Designing a nanobody against a DUF6455 domain-containing protein

An acidic protein surface is hard to cover, because its carboxylates give up water only at a cost that hydrogen bonds or opposite charges must repay. The site on this DUF6455 domain-containing protein posed that problem, with aspartates and glutamates spread among a few aliphatic side chains on helices and loops. Nothing here was measured: every structure and outcome was a computed prediction.

Target sequence: MMQTLGDMREHFLRVVKMSGACGVNLSAALDEGQIDAPEYADMVTRCRGCAQVGKCDKLLATRPVLPEAPAYCENRDEFAQLRDVQAV

Starting nanobody (VHH): QVQLVESGGGLVQAGGSLRLSCAASGISGIVYLMAWYRQDPGKQRALVARIIYSGSTDYDDSVKGRFTISRDNAKNTVHLQMNSLKPEDTAVYYCNAQKLLSRYGYWGQGTQVTVSS

Here is the predicted structure of the unmutated complex.
């Protein structure tokens, strides 16, 4: 069965919220050249393929700070890498 | 063009030391992970040691306490200090580098390490 991608604007906001909850500053990542616009867009596209949006929305509504992204997050590894770079 | 250049391999007697070096060039952005792998004839490459941008390391159990991986983030270089070498450490050693957020890594050409009895 072919999956349809989720709404781009909704998932853009989810990426911003989840990254912030995990201690990642995405606007700084872009401004400082840690990532470029295509790489940022790829993160949003991965999020649009997520099957767990209900869990994600509920989590972010109740937990504004997380030690790490949940295991189901398609960008979990990306957020961990960015946090590692930004801690240096 | 991406290029990983290994150096420091060679022939050494058991109990001796070698220092492998790898310089990565041509990678746009941050090199997040750098690693050393080894390859024995007819086998897949096996992780020996890896280091991420913050300096956290991971080692194969067979080399813990004998090998030390380090990196210079400004130069995109990684080193493997190999102490107390054993004949079973004989292999071709490969440098591996992975760009931040990338699903792909880059490989060097390999450098031979031979440890004689």
């Amino acid at each position: 069965m072919m999956q349809t991608l989720g709404d781009m604007r909704e998932h853009f906001l989810r990426v911003v919220k989840m990254s912030g909850a995990c201690g990642v500053n995405l606007s700084a990542a872009l401004d400082e050249g840690q990532i470029d616009a295509p790489e940022y867009a790829d993160m949003v596209t991965r999020c649009r393929g997520c099957a767990q949006v209900g869990k994600c929305d509920k989590l972010l509504a109740t937990r504004p700070v997380l030690p790490e992204a949940p295991a189901y997050c398609e960008n979990r590894d990306e957020f961990a890498q960015l946090r590692d770079v930004q801690a240096v | 063009q991406v290029q990983l250049v290994e150096s420091g391999g060679g022939l050494v007697q058991a109990g001796g030391s070698l220092r492998l070096s790898c310089a990565a060039s041509g990678i746009s952005g941050i090199v997040y992970l750098m690693a050393w792998y080894r390859q024995d004839p007819g086998k897949q490459r096996a992780l020996v040691a890896r280091i991420i941008y913050s300096g956290s390391t991971d080692y194969d159990d067979s080399v813990k306490g004998r090998f030390t991986i380090s990196r210079d983030n400004a130069k995109n270089t990684v080193h493997l200090q190999m102490n107390s070498l054993k004949p079973e450490d004989t292999a071709v050693y490969y440098c591996n580098a992975q760009k931040l957020l990338s699903r792909y890594g880059y490989w060097g050409q390999g450098t031979q390490v031979t440890v004689s009895s």

Residues are numbered sequentially along each chain, not by an antibody scheme. The nanobody met the target through its three binding loops, CDR1, CDR2 and CDR3. Each mutant was built on and compared with the reference, meaning the best design so far, initially the starting nanobody.

Mutant 1. L100F enlarged a CDR3 leucine that lay against target Gln34, Gln81 and Val85. The substitution was predicted to be strongly deleterious. The nanobody shifted, placing the ring against target Ile35, Glu39, Glu78 and Gln81. CDR1 gained hydrogen bonds, but the CDR2 residues Ile52 and Ser54 lost their hold on target Asp84, suggesting that the ring fitted here only at the expense of other contacts.

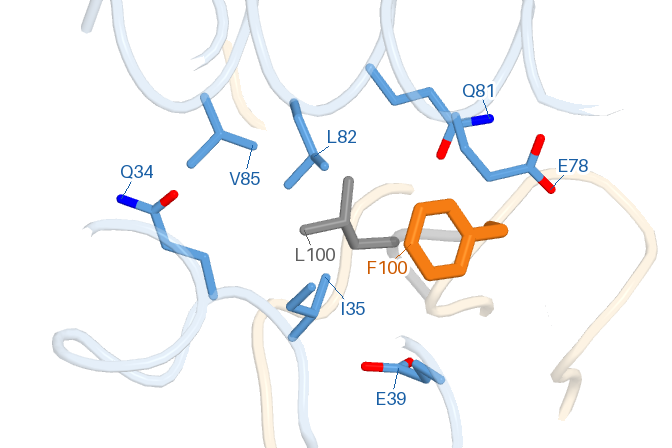
L100F, with the old side chain in gray, the new one in orange and target residues, including Gln34, Ile35, Gln81 and Val85, in blue. Throughout, dashed lines are the polar contacts of just the one model drawn; the description keeps to bonds found in a majority of the models.

Mutant 2. I52S, S54K and L101G came together. In CDR2, Ile52 had rested on target Asp84 and Ser54 had hydrogen-bonded to it, while Leu101 in CDR3 had covered target Ile35, Glu78, Gln81 and Leu82. Predicted to be beneficial, the combination became the reference. Ser52 only grazed Asp84, Lys54 bonded to that residue's backbone and lay along target Val85, and the Gly101 backbone bonded to target Arg46. In CDR1, Ser28, the Ile30 backbone and Tyr32 gained hydrogen bonds to target Asp36, Gln34 and Asp84, respectively. Added positive charge and a less crowded CDR3 may both have helped, but their effects could not be separated.

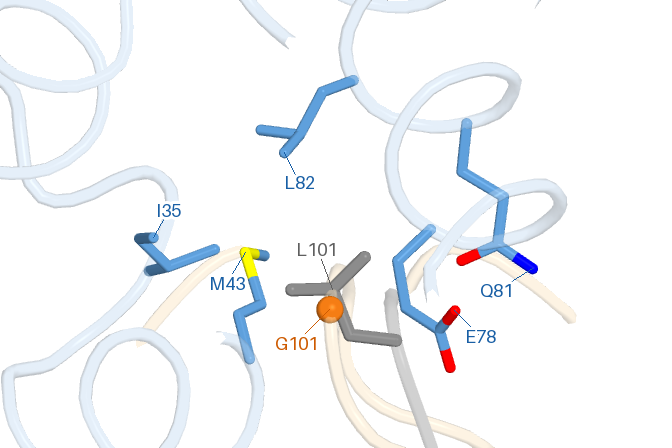
L101G beside target Ile35, Glu78, Gln81 and Leu82.

Mutant 3. Y32R, Y53H and L100P altered all three loops. Tyr32 had contacted target Gln81, Asp84 and Val85, Tyr53 had brushed Val85, and Leu100 had spanned a patch including target Ile35 and Leu82. This set was predicted to be severely deleterious. No reliable binding arrangement emerged; lost packing or a proline-distorted CDR3 could have been responsible.

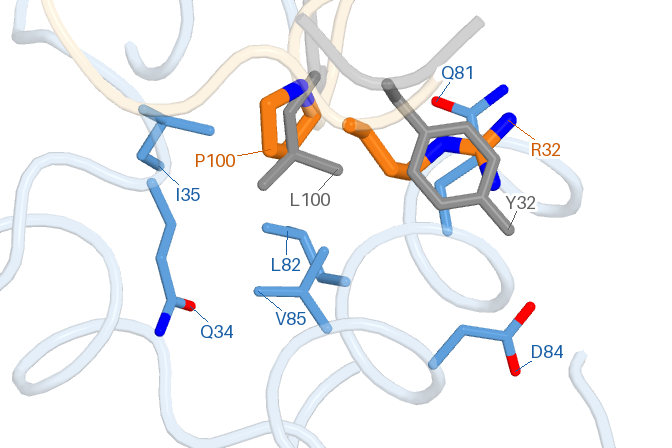
L100P and Y32R with target Ile35, Gln81, Leu82, Asp84 and Val85.

Mutant 4. S52A and K54L in CDR2 accompanied S102T in CDR3. Ser52 had grazed target Asp84, Lys54 had bonded to its backbone, and Ser102 had lightly met target Glu39 and Glu78. Together they were predicted to be highly deleterious. Ala52 made no lasting contact, Leu54 touched target Asp84 and Val88 without a hydrogen bond, and Thr102 leaned on Glu39. Ile30 and Leu100 also lost contacts with target Gln34. Removing the lysine's amine was one plausible cause.

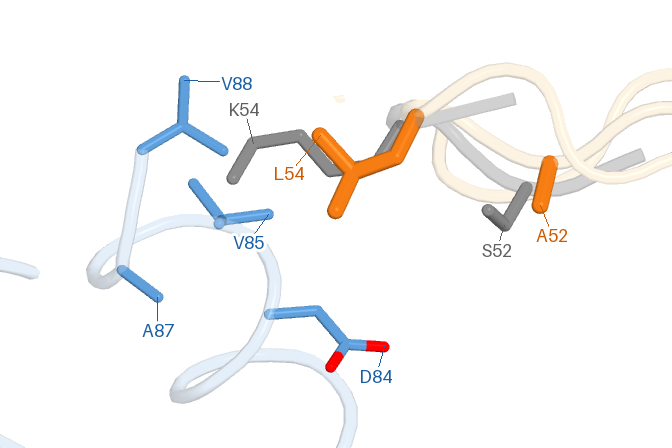
K54L and S52A near target Asp84, Val85, Ala87 and Val88.

Mutant 5. I30Q replaced a CDR1 isoleucine that packed against target Gln34 and shared a backbone hydrogen bond with it. A strongly deleterious effect was predicted. Glutamine kept both interactions, so the contacts did not explain the loss. The branched, nonpolar side chain may have supported the loop's shape.

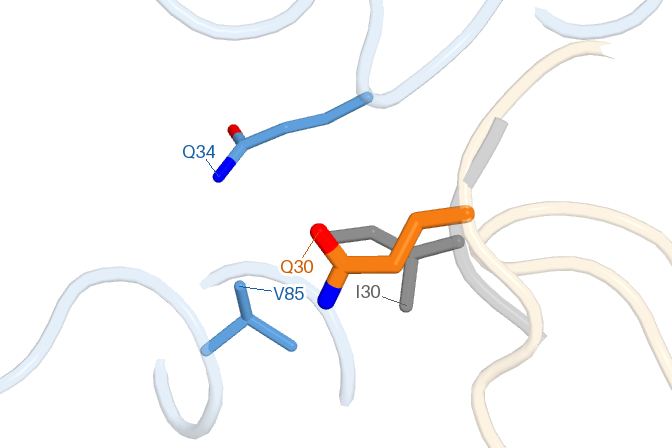
I30Q alongside target Gln34 and Val85.

Mutant 6. S28Q lengthened the CDR1 residue that hydrogen-bonded to target Asp36. It was predicted to be deleterious. Gln28 scarcely reached the aspartate and made no such bond, suggesting that the short serine held its donor at a better distance.

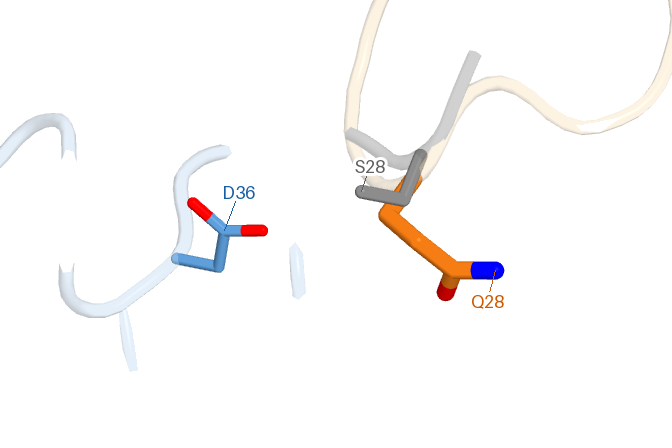
S28Q next to target Asp36.

Mutant 7. L33I moved the branch point of a CDR1 side chain that only skimmed target Gln81. The mutant was predicted to be deleterious. Ile33 had no steady contact with the target, and so small a change at the interface hinted at an effect within the nanobody.

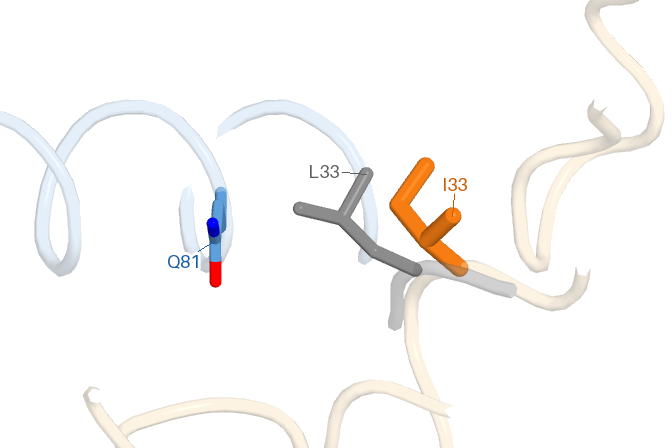
L33I near target Gln81.

Mutant 8. S28M, Y32W and L100S replaced the hydrogen-bond partners of target Asp36 and Asp84, along with the leucine covering target Ile35, Leu82 and Val85. The three were predicted to be severely deleterious, and the nanobody could not be placed with confidence. Losing both hydroxyls and much nonpolar surface may have been too much, though no substitution could be singled out.

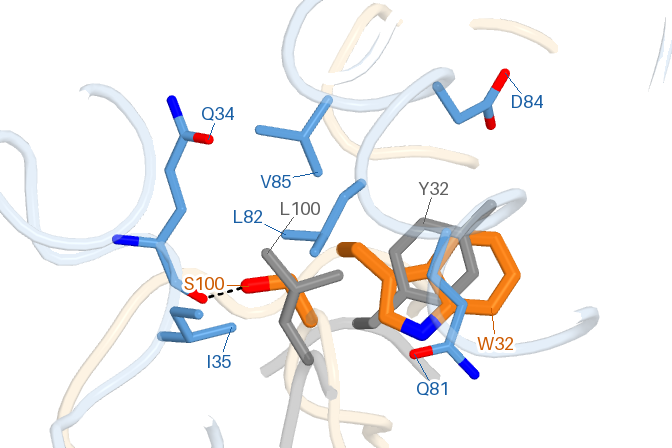
L100S and Y32W with target Ile35, Gln81, Leu82, Asp84 and Val85.

Mutant 9. L100F was made in the reference from mutant 2, where Leu100 touched target Gln34, Ile35, Gln81, Leu82 and Val85. Here it was predicted to be beneficial and was carried forward. The ring covered target Ile35, Glu78, Gln81, Leu82 and Val85. The Gly101 backbone now bonded to Gln81, and Tyr104 reached target Glu39 and hydrogen-bonded to target Asp42. Leu101 had occupied much of this patch in the starting design, so its removal probably made room for the ring, although positions 52 and 54 had also changed since mutant 1.

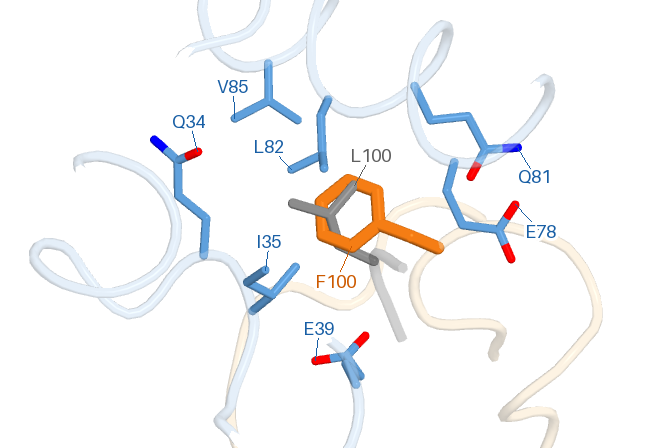
L100F among target Ile35, Glu78, Gln81, Leu82 and Val85.

Mutant 10. G101H added a side chain to the CDR3 glycine whose backbone bonded to target Gln81. This was predicted to be strongly deleterious. The bond survived, leaving no explanation in the contacts. Beside Phe100, the loop may have needed glycine's small size or backbone freedom.

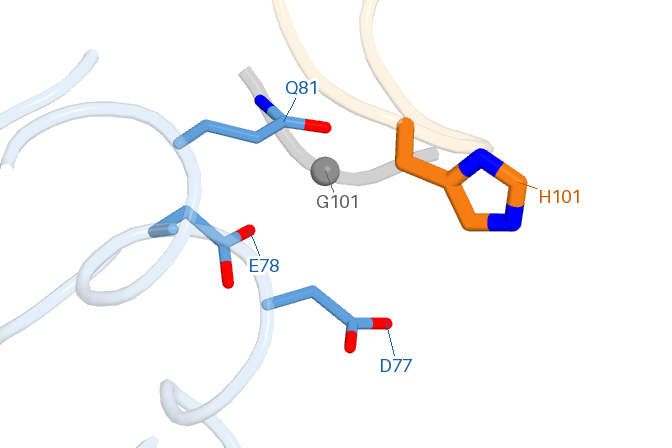
G101H facing target Asp77, Glu78 and Gln81.

Mutant 11. S28Y put an aromatic ring in place of the serine bonded to target Asp36. The predicted effect was highly deleterious. Tyr28 lay against target Gly33, Ile35 and Asp36 without the hydrogen bond, and Phe100 lost target Val85. As with glutamine, a longer side chain apparently could not replace the short hydroxyl donor.

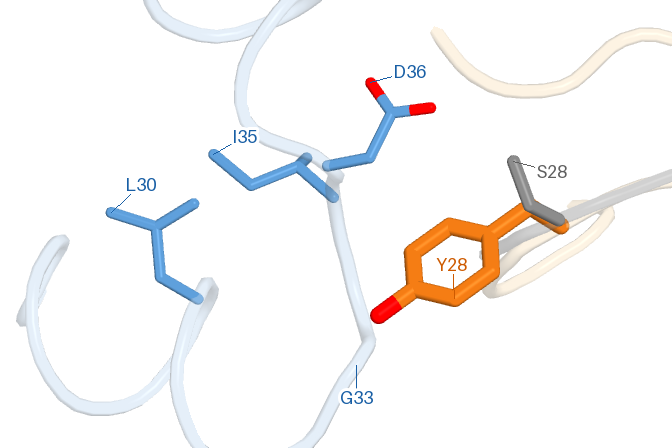
S28Y with target Gly33, Ile35 and Asp36.

Mutant 12. K54S restored the original CDR2 serine, removing a lysine that bonded to the backbone of target Asp84 and Ala87 and lay across Val85. The reversion was predicted to be strongly deleterious. Ser54 bonded to Asp84 but reached neither Ala87 nor Val85, and Phe100 slipped off Val85 toward target Glu39 and Met43. Lysine's reach and charge probably suited the exposed carbonyls at this helix end.

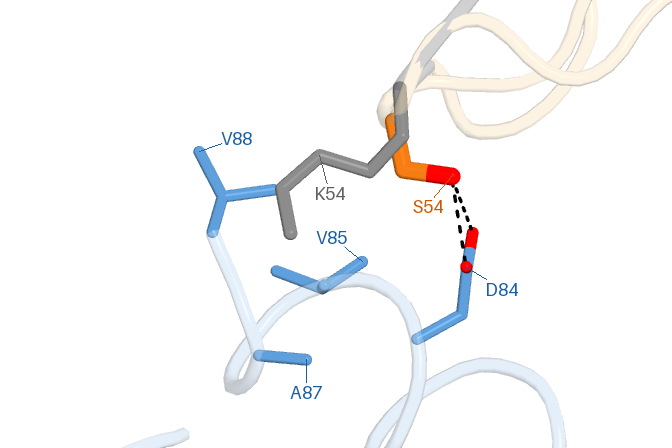
K54S beside target Asp84, Val85 and Ala87.

Mutant 13. Y32H, L33I and K99E were combined. Tyr32 had bonded to target Asp84, Leu33 had skimmed target Gln81, and Lys99 in CDR3 had formed salt bridges with target Asp36 and Glu39. The mutant was predicted to be severely deleterious, with no dependable model of the complex. Glutamate would be expected to repel those carboxylates, but L33I had already been unfavorable alone, and Y32H could have contributed.

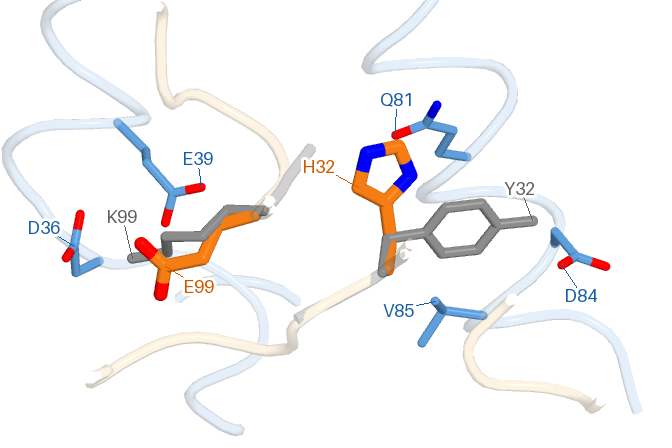
Y32H and K99E, overlaid on the reference's pose, with target Asp36, Glu39, Gln81, Asp84 and Val85.

Mutant 14. F100Y added a hydroxyl to the ring resting on target Ile35, Glu78, Gln81, Leu82 and Val85. It was predicted to be deleterious. Tyr100 kept those contacts and even bonded to the backbone of target Gln34. That bond perhaps failed to repay the cost of stripping water from the hydroxyl.

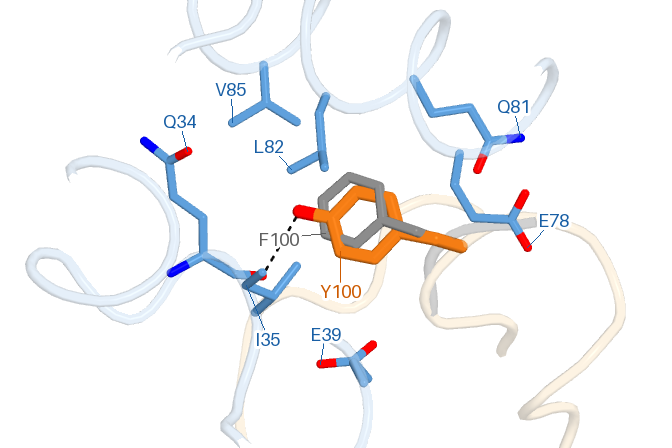
F100Y among target Gln34, Ile35, Gln81, Leu82 and Val85.

Mutant 15. L33I was tried in the reference containing Phe100, with Leu33 still just brushing target Gln81. In this setting it was predicted to be strongly deleterious. Ile33 again made no steady contact, while Phe100 traded target Val85 for Glu39. Branching close to the backbone may have disturbed how the loops sat together.

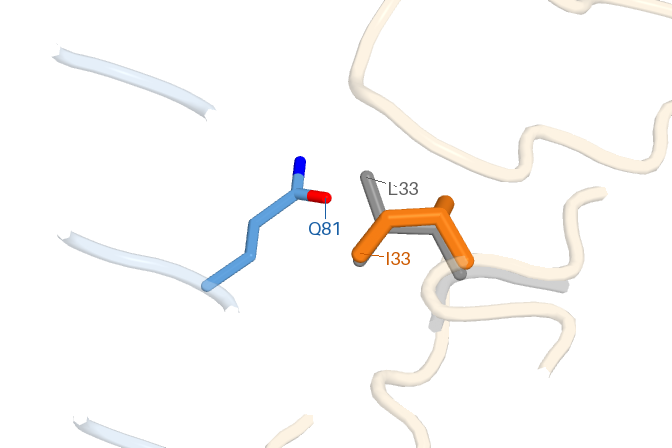
L33I and target Gln81.

Mutant 16. L33Y gave the same position, at the fringe of target Gln81, an aromatic side chain. This substitution was predicted to be beneficial and joined the reference. Tyr33 itself hardly touched Gln81, but Ser28 settled against target Asp36, and Arg103 packed against target Glu78 as Phe100 left it. The gain was probably indirect, with tyrosine supporting the loops better than leucine or isoleucine.

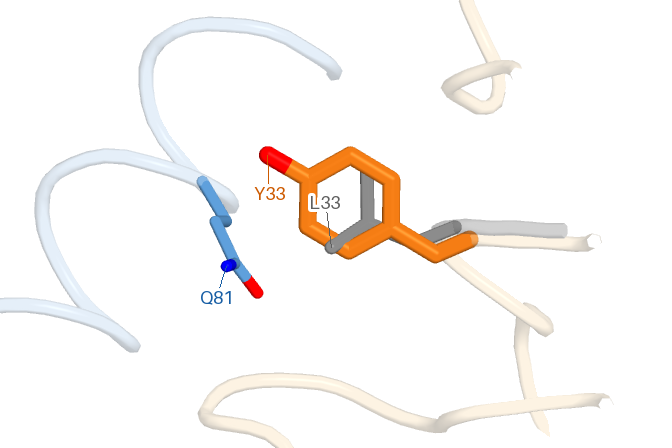
L33Y near target Gln81.

Mutant 17. G29T, S52H and F100Q changed a CDR1 glycine skirting target Gly33 and Gln34, the serine grazing target Asp84, and the ring on target Ile35, Gln81, Leu82 and Val85. A severely deleterious effect was predicted for the set. No convincing complex was obtained. A polar amide on that largely nonpolar patch was one candidate cause, and crowding at the two small positions another.

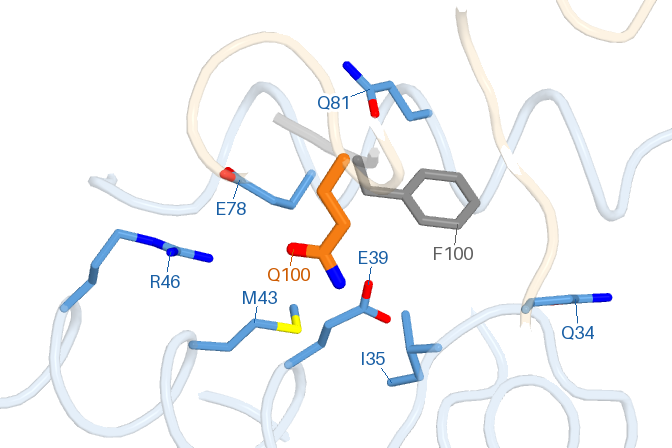
F100Q with target Gln34, Ile35, Glu39, Glu78 and Gln81.

Mutant 18. R103K exchanged one CDR3 cation for another. Arg103 had formed a salt bridge with target Glu78 and bonded to the backbone of target Glu74, while lying against the like-charged target Arg46. The exchange was predicted to be deleterious. Lys103 remained beside Arg46 but lost both polar interactions, suggesting that the broad guanidinium group mattered beyond its charge.

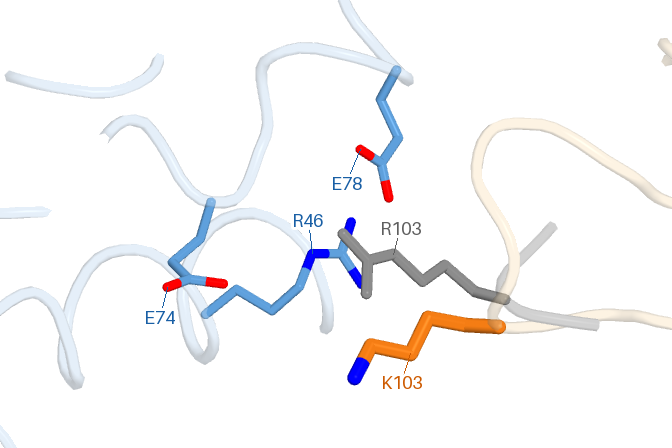
R103K among target Arg46, Glu74 and Glu78.

Mutant 19. F100M substituted a flexible nonpolar chain for the ring covering target Ile35, Gln81, Leu82 and Val85. It was predicted to be neutral, and the reference was retained. Met100 kept most of that patch, exchanging Val85 for target Glu78, while Tyr104 lost target Glu39. Nonpolar bulk seemed to matter more than aromaticity.

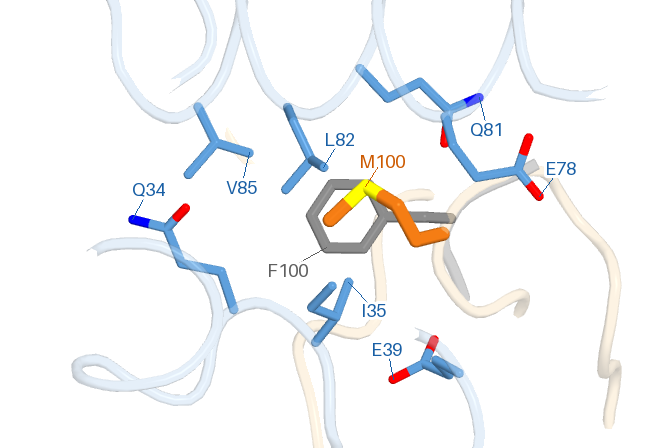
F100M among target Ile35, Glu78, Gln81, Leu82 and Val85.

The best design overall was mutant 16, carrying L33Y, I52S, S54K, L100F and L101G. It was predicted to be a large improvement on the starting nanobody, with a confidently modelled interface.

Final nanobody: QVQLVESGGGLVQAGGSLRLSCAASGISGIVYYMAWYRQDPGKQRALVARISYKGSTDYDDSVKGRFTISRDNAKNTVHLQMNSLKPEDTAVYYCNAQKFGSRYGYWGQGTQVTVSS

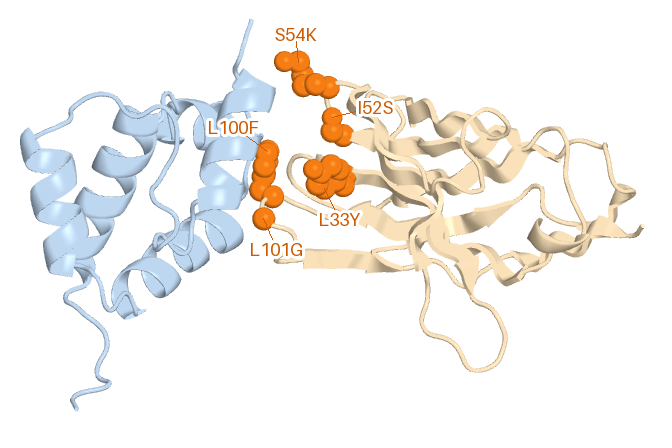
The final complex, with the target in pale blue, the nanobody in pale orange and side chains that differ from the start as orange spheres.

For this target, the predictions favored a nonpolar center surrounded by well-placed donors and cations. Nanobody position 100 suited phenylalanine or methionine over target Ile35, Gln81 and Leu82, with glycine beside it at 101. Around it, Ser28 met target Asp36, Lys54 reached the backbone of target Asp84 and Ala87, and Arg103 engaged target Glu74 and Glu78. Isoleucine was preferred to glutamine at 30, and tyrosine at 33 seemed to help indirectly. Tyr32 on target Asp84, Lys99 between target Asp36 and Glu39, and Tyr104 on target Asp42 also carried the modelled interface, although none was changed alone.

The predictions disfavored long side chains at 28, isoleucine at 33, serine in place of Lys54, lysine in place of Arg103, a hydroxyl on the ring at 100, and a bulky neighbor for that ring at 101.